# A nanobody against a bacterial Ner DNA-binding domain

A serine on a target helix sits in the middle of this binding site, its small polar side chain surrounded by the nanobody. The target is a bacterial Ner winged helix-turn-helix DNA-binding domain-containing protein. All structures and outcomes here are computed predictions that no experiment has verified.

Target sequence: MSHQGMHPEDIKAAIRKRGVTLTELSVSLGYSEATVRNALIKPMPSVEPLIAKFIGKTLHEIWPDRWDKENIRIRPKTNRRKSKQSKTVRHCKK

Starting nanobody: EVQLVESGGGLVQAGGSLRLSCVASGIISSTDPMAWYRQPPGNERDWVATIKGSKTKYADSVKGRFTVSRDNAKNTLYLQMNSLEPEDTATYYCWDPLDLIWGQGTLVTVSS

Here is the predicted structure of the unmutated complex.
Amino acid sequence: MSHQGMHPEDIKAAIRKRGVTLTELSVSLGYSEATVRNALIKPMPSVEPLIAKFIGKTLHEIWPDRWDKENIRIRPKTNRRKSKQSKTVRHCKK
Amino acid sequence: EVQLVESGGGLVQAGGSLRLSCVASGIISSTDPMAWYRQPPGNERDWVATIKGSKTKYADSVKGRFTVSRDNAKNTLYLQMNSLEPEDTATYYCWDPLDLIWGQGTLVTVSS
Repeated sequence: MSHQGMHPEDIKAAIRKRGVTLTELSVSLGYSEATVRNALIKPMPSVEPLIAKFIGKTLHEIWPDRWDKENIRIRPKTNRRKSKQSKTVRHCKK
Repeated sequence: EVQLVESGGGLVQAGGSLRLSCVASGIISSTDPMAWYRQPPGNERDWVATIKGSKTKYADSVKGRFTVSRDNAKNTLYLQMNSLEPEDTATYYCWDPLDLIWGQGTLVTVSS
């Protein structure tokens, strides 16, 4: 299971075992009430290190698809445009 | 190891004011968040306020009445509580979330 990281429910449980709710952790870190919950759903690179520190895990242990084994952020895929096999003279909208 | 010690609690009449202090035994960066919580008798703990750097946030129930501040030279966090109401009766805790350290609490009782 080392390549899958922590399931969001296990992250929630780790936070609750330390005696606080997700909302409480969010506001205690200086964010809006939903911030920690949202970080369990979608990438939030500024918040993820704080969650990792709070639960006592490395970033790679929690999110191995987002942080490498040296805890450096993995660059996400950025290809949002459908691939189009064209010979380059055509204007492409970005 | 950092320890947090609250003081300044006590009995106060409704409408009065009180200032709580939370002294840290070690250095806490002024950019790291620090929070105040309170636990009313027989109820769950509630978030009161957070300070991070120069920015402050407050629970709606205390906004406009309470002010959180810090004195970096003294490693001290303050909570100024004005216009106190009986509903503010609680044990007040300071919390360092990044070091996982709670203070032991200071009791505030607001009489009508």

Numbering is sequential along each chain, with no antibody scheme applied. The serine is target S28, which hydrogen-bonds to binder Y37 and touches binder A35, T50, W95 and P97. Beside it, target L29, L50, K53 and F54 offer a largely hydrophobic surface to the binder's CDR3 loop, while the target loop bearing G30 and Y31 faces CDR2.

Every substitution is in the binder. Each variant is compared with the reference, the best design so far, which is initially the starting nanobody.

## P33Q and T50S

The binder bearing P33Q and T50S is predicted to hold the target far less well than the reference. In CDR1, P33 rests on target L29; in CDR2, T50 touches target S28 and hydrogen-bonds to the backbone of target V27. The variant has no reliable placement, and the two effects cannot be separated.

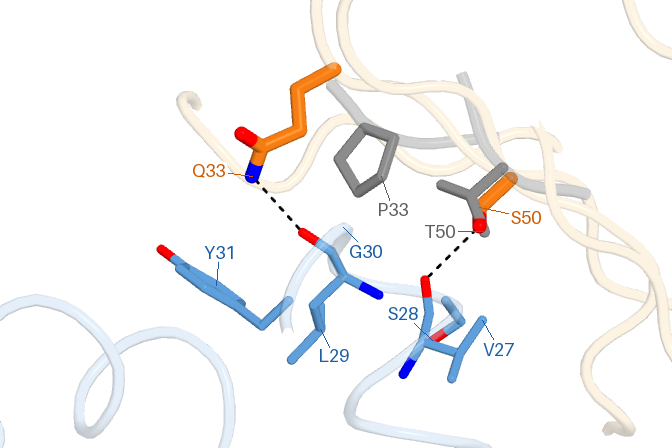
T50S and P33Q near target V27, S28, L29, G30 and Y31, with old side chains gray, new ones orange and target residues blue. Here and below, any dashes link polar atoms that lie close in one sampled model; only those that persist from model to model count as bonds in the text.

## P97F

P97F is expected to weaken binding greatly. This CDR3 proline lies against target S28 and L29, and with phenylalanine the model finds no convincing complex. The larger ring may not fit, or the loop may need proline's rigidity.

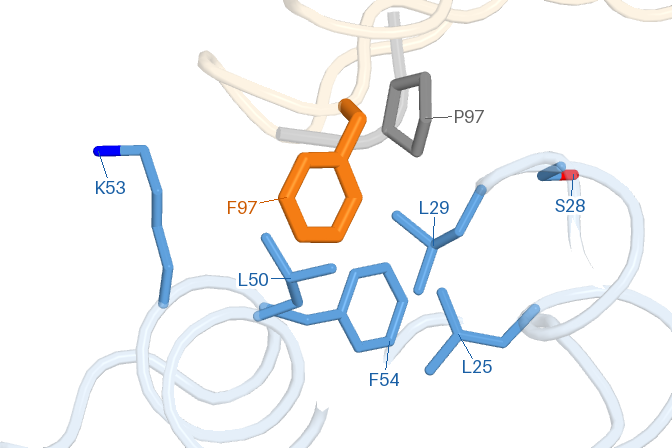
P97F with target S28, L29, K53 and F54.

## L98V

The modeled complex suggests that L98V leaves binding about unchanged. In CDR3, the shorter valine gives up leucine's packing on target L29, L50 and K53, but its backbone hydrogen-bonds to that lysine. Binder Y37 gains contact with target V20, while binder D46 approaches the like-charged target E24. Gains and losses plausibly cancel.

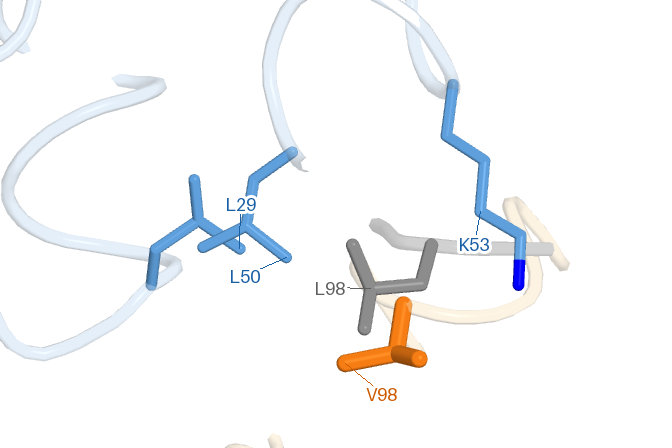
L98V with target L29, L50 and K53.

## L100P

Given L100P, the model expects essentially unaltered binding. The CDR3 leucine touches target R18 and F54, whereas proline keeps only F54, and binder L98 slips off target L29. The R18 contact therefore seems dispensable.

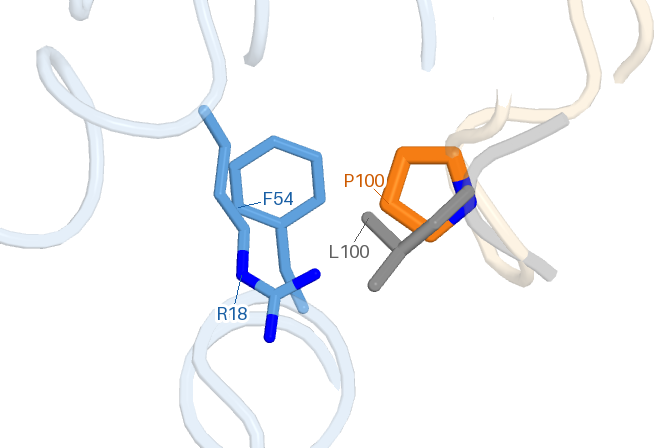
L100P with target R18 and F54.

## T50S and L100A

T50S with L100A underperforms the reference in predicted binding. Serine preserves threonine's hydrogen bond to the target V27 backbone and its packing on target S28. Alanine loses target F54 and only grazes target R18. Uncovering F54 is a plausible cost, although neither substitution is tested alone.

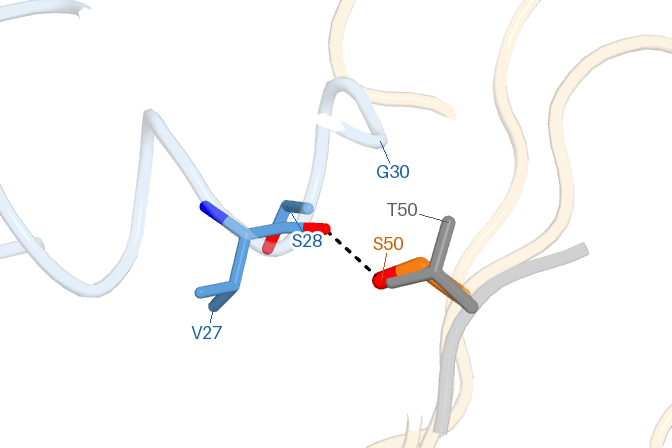
T50S with target V27, S28 and G30.

## A35M and P97K

With A35M and P97K, the binder may well bind far less avidly, according to the model. Both original residues are compact and touch target S28, with P97 also meeting target L29. No dependable complex emerges, and either long replacement could be crowding that helix.

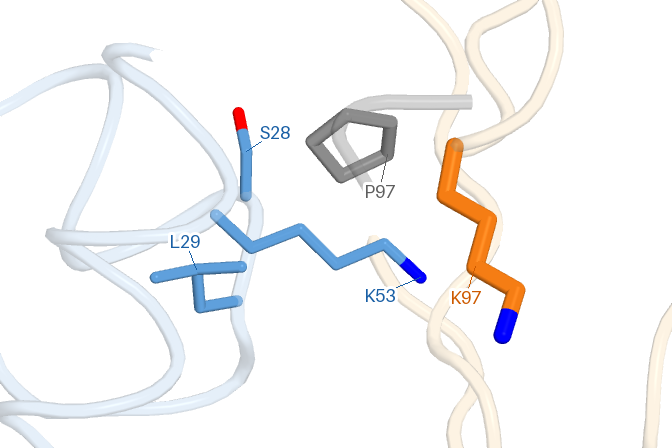
P97K, overlaid on the earlier design's pose, with target S28, L29 and K53.

## P97Y

The binder bearing P97Y is predicted to grip the target much more weakly than the reference. Proline's fit against target S28 and L29 gives way to an uncertain placement. Tyrosine echoes phenylalanine, again suggesting a need for something compact or rigid.

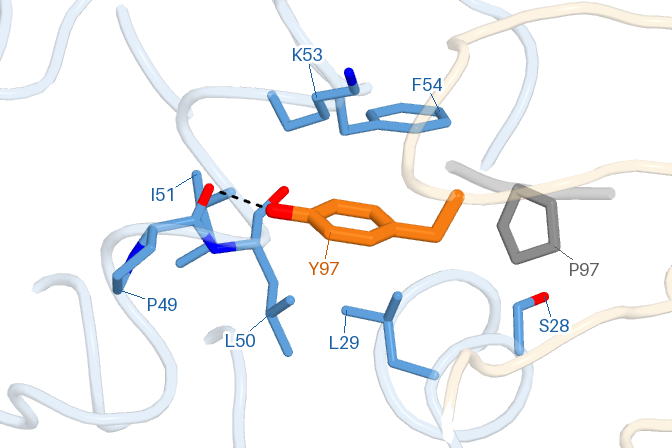
P97Y with target S28, L29, L50, K53 and F54.

## T50I

T50I is expected to weaken binding sharply. Isoleucine is bulkier than threonine and has no hydroxyl to offer the target V27 backbone, and the model cannot settle on a complex. Serine retained that hydrogen bond when paired with L100A, so this position probably needs a small hydroxyl-bearing side chain.

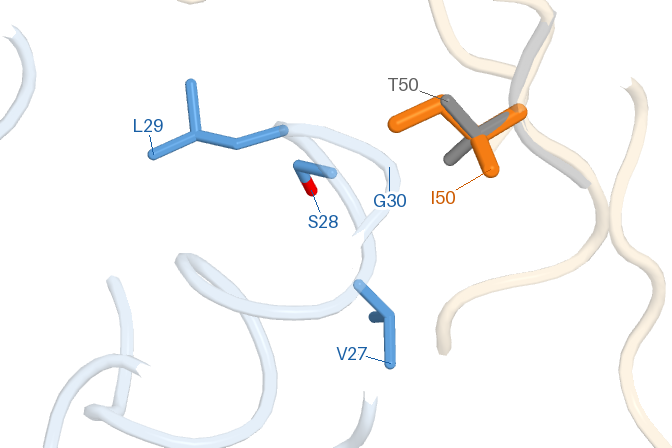
T50I, overlaid on the earlier design's pose, with target V27, S28, L29 and G30.

## K52D

The modeled complex suggests that K52D loosens binding. This CDR2 lysine only brushes target L29 and Y31, and aspartate brushes L29 alone. Such faint contacts explain little, though shorter reach or reversed charge may matter.

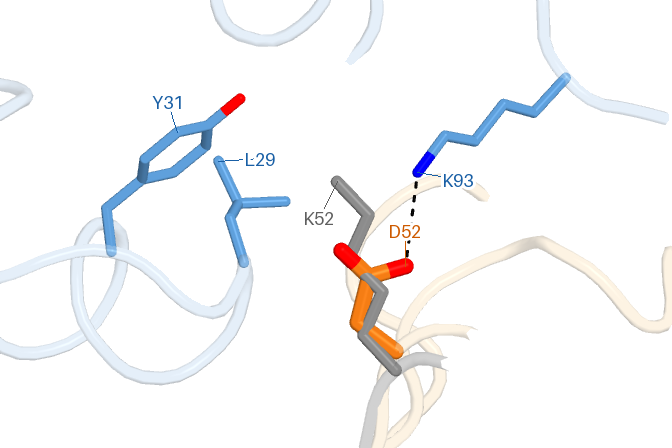
K52D with target L29, Y31 and K93.

## S54G and L98E

Given S54G and L98E, the model expects greatly diminished binding and offers no trustworthy placement. Binder S54, in CDR2, has no lasting target contact, while L98 lies on target L29, L50 and K53. A charge among those leucines is the likelier problem, but glycine could also loosen CDR2.

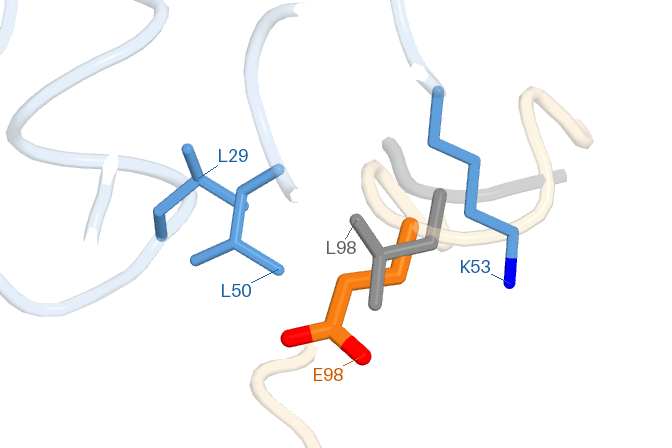
L98E with target L29, L50 and K53.

## A35L

A35L falls far short of the reference in predicted binding. Alanine's methyl group sits directly against target S28, and with leucine the complex becomes uncertain. There is probably no room for the extra carbons.

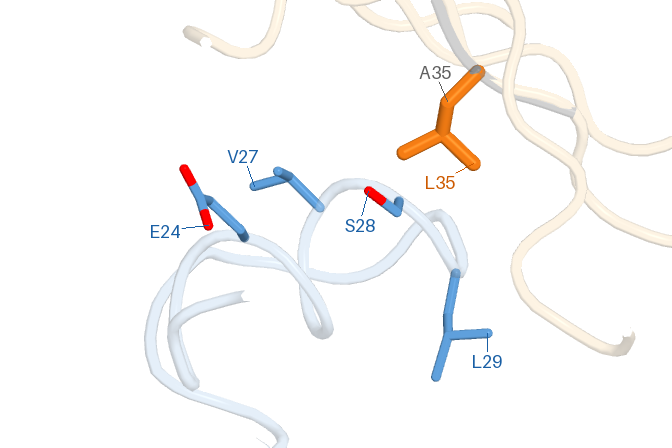
A35L, overlaid on the earlier design's pose, with target E24, V27, S28 and L29.

## K57L

With K57L, the binder may well bind more avidly, the model suggests. The CDR2 lysine touches target G30 and Y31; leucine keeps G30, and binder K55 gains a hydrogen bond to that glycine's backbone. An uncharged side chain may settle more easily against this loop. K57L is carried forward in the new reference.

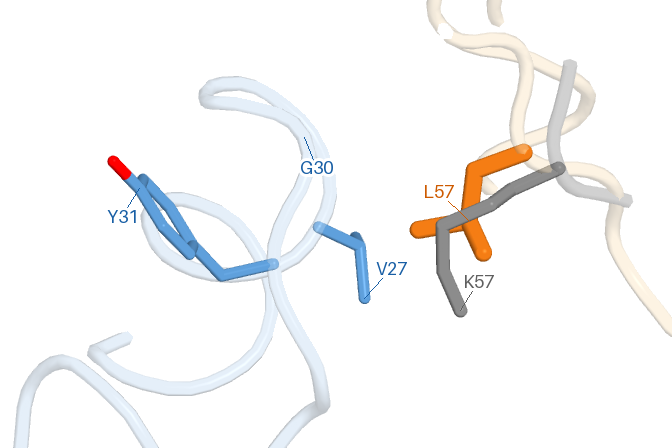
K57L with target V27, G30 and Y31.

## L98Y

The binder bearing L98Y is predicted to hold the target about as well as the reference. Tyrosine keeps leucine's contacts with target L29 and K53 and adds target F54, but binder P97 comes away from target S28 and L29. The added aromatic packing may only offset that loss.

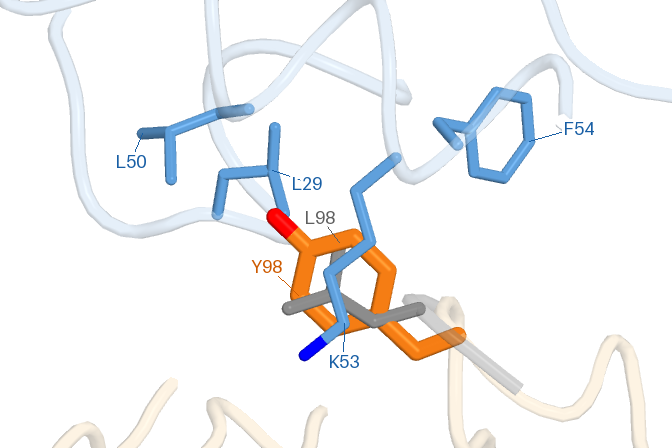
L98Y with target L29, L50, K53 and F54.

## P33E

P33E is expected to weaken binding severely. Proline's packing on target L29 is replaced by no credible arrangement. A carboxylate is a poor partner for leucine, and CDR1 may also miss proline's stiffness.

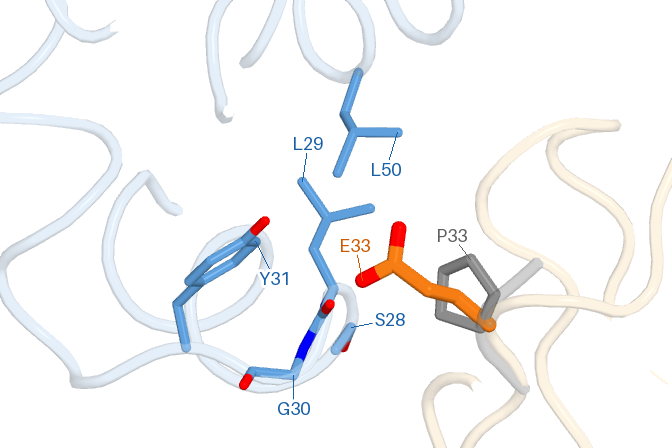
P33E, overlaid on the earlier design's pose, with target S28, L29, G30, Y31 and L50.

## A35K

Modeling suggests that A35K loosens binding drastically, leaving no well-defined complex. Lysine puts length and charge where alanine meets target S28. Since the uncharged leucine fares similarly, size is the simplest explanation.

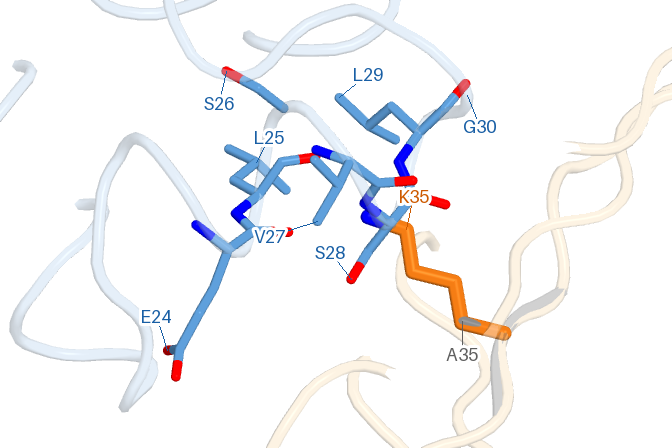
A35K, overlaid on the earlier design's pose, with target E24, V27, S28 and L29.

## K52R and D99N

Given K52R and D99N, the model expects improved binding. Arginine packs against target Y31 and L50, which lysine only skims, while CDR3 position 99 makes no sustained target contact with either residue. Binder Y37 loses its packing on target E24, and binder L98 leaves target L29. Arginine's broad guanidinium group could explain the gain, but removing aspartate's charge may contribute. Both substitutions join K57L in the reference.

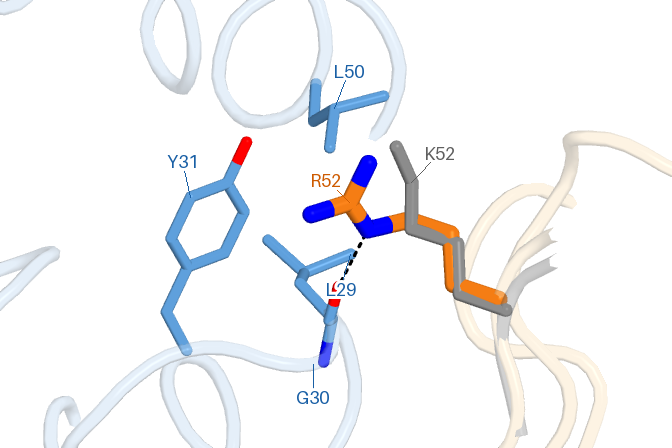
K52R with target L29, G30, Y31 and L50.

## R52K and L98E

R52K with L98E trails the reference by a wide margin in predicted binding. Lysine gives up arginine's packing on target Y31 and L50. Glutamate hardly reaches target L50 or K53, whereas leucine rests on K53. Binder D32 also loses its salt bridge to target K53, and binder T50 its contact with target G30. Both variants containing L98E fare poorly despite the nearby target lysine, though neither isolates it.

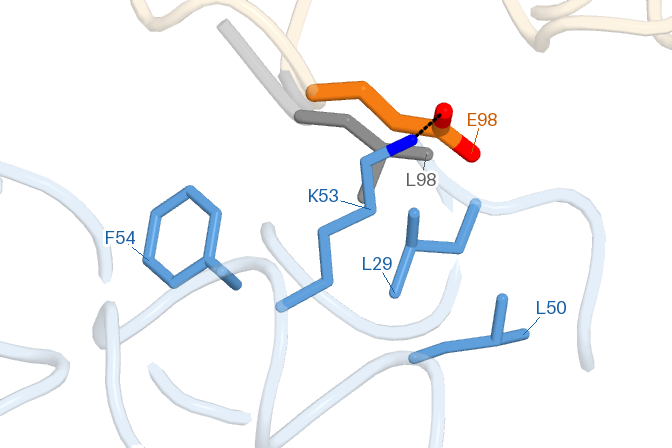
L98E with target L29, L50, K53 and F54.

## L98F

With L98F, the model indicates that the binder may well bind more avidly. Leucine in this reference touches only target K53, whereas phenylalanine spans target L29, L50, K53 and F54. Binder Y37 regains packing on target E24, although binder R52 loses packing on target Y31 and binder P97 on target S28.

The ring seems to fill the hydrophobic patch. Tyrosine may have gained less because of its hydroxyl, but it was tested in a different reference. L98F is carried forward.

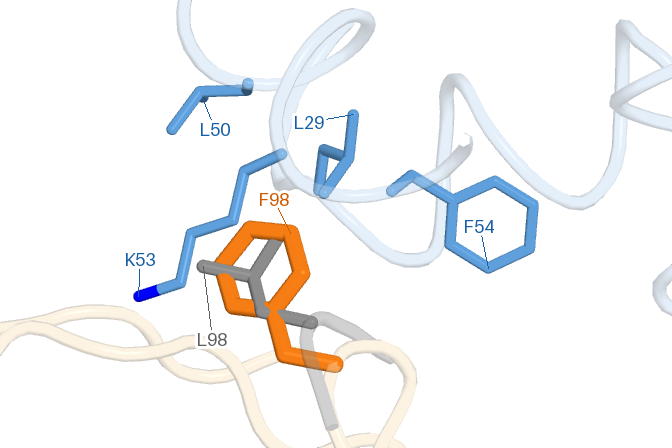
L98F with target L29, L50, K53 and F54.

## P33I

The binder bearing P33I is predicted to hold the target less well than the reference. Isoleucine still packs on target L29, and binder R52 regains packing on target Y31. However, binder L57 loses Y31, and the salt bridge from binder D32 to target K53 disappears. Proline may help position its neighbor D32.

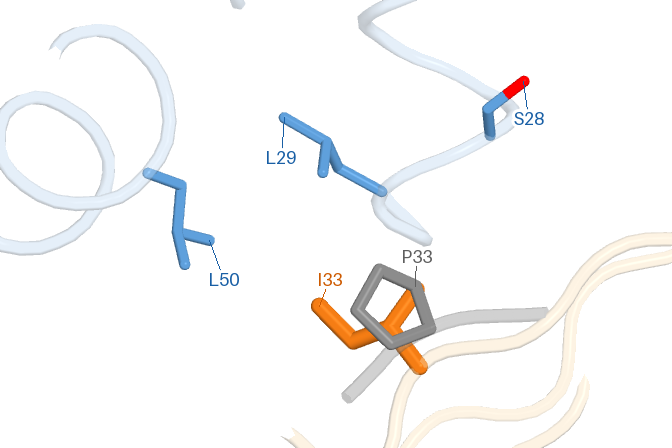
P33I with target S28, L29 and L50.

## What this target wants from a binder

The best design carries K52R, K57L, L98F and D99N. Its interface is modeled with confidence, and its predicted binding is far better than the starting nanobody's.

Final nanobody: EVQLVESGGGLVQAGGSLRLSCVASGIISSTDPMAWYRQPPGNERDWVATIRGSKTLYADSVKGRFTVSRDNAKNTLYLQMNSLEPEDTATYYCWDPFNLIWGQGTLVTVSS

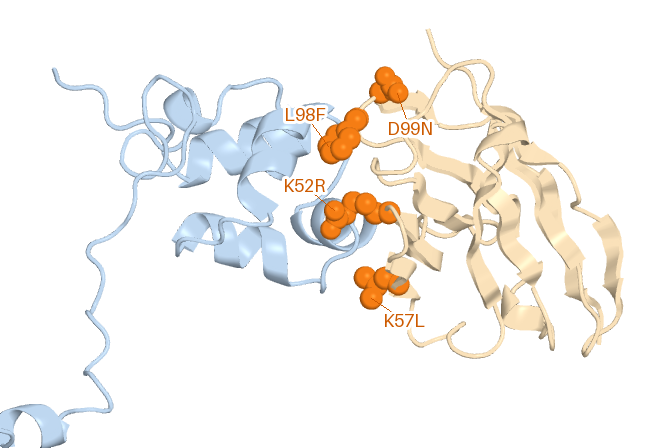
The whole final complex, with the target pale blue, the binder pale orange and side chains that differ from the start as orange spheres.

Around target S28 and L29, the predictions favor compact binder residues: alanine at 35, proline at 33 and 97, and threonine at 50, whose hydroxyl can meet the target V27 backbone. They disfavor added bulk or charge at these positions.

On the hydrophobic patch, they favor phenylalanine at binder 98 and a residue at 100 that reaches target F54, with binder D32 pairing with target K53. Glutamate at 98 looks best avoided.

Along the target loop, they favor leucine at binder 57 and arginine at 52, the latter selected together with N99, and they disfavor aspartate at 52. In the final model, binder R52 hydrogen-bonds to target Y31 and the L29 backbone, and binder K55 to the target G30 backbone.

The remaining support comes from binder residues that were never varied. Y37 hydrogen-bonds to target S28 and the E24 backbone, R45 forms a salt bridge with target E24, W47 covers target V27, and W95 lies against target V20, S28 and F54. Overall, the predictions favor preserving the close fit at the center and adding contact around its edges.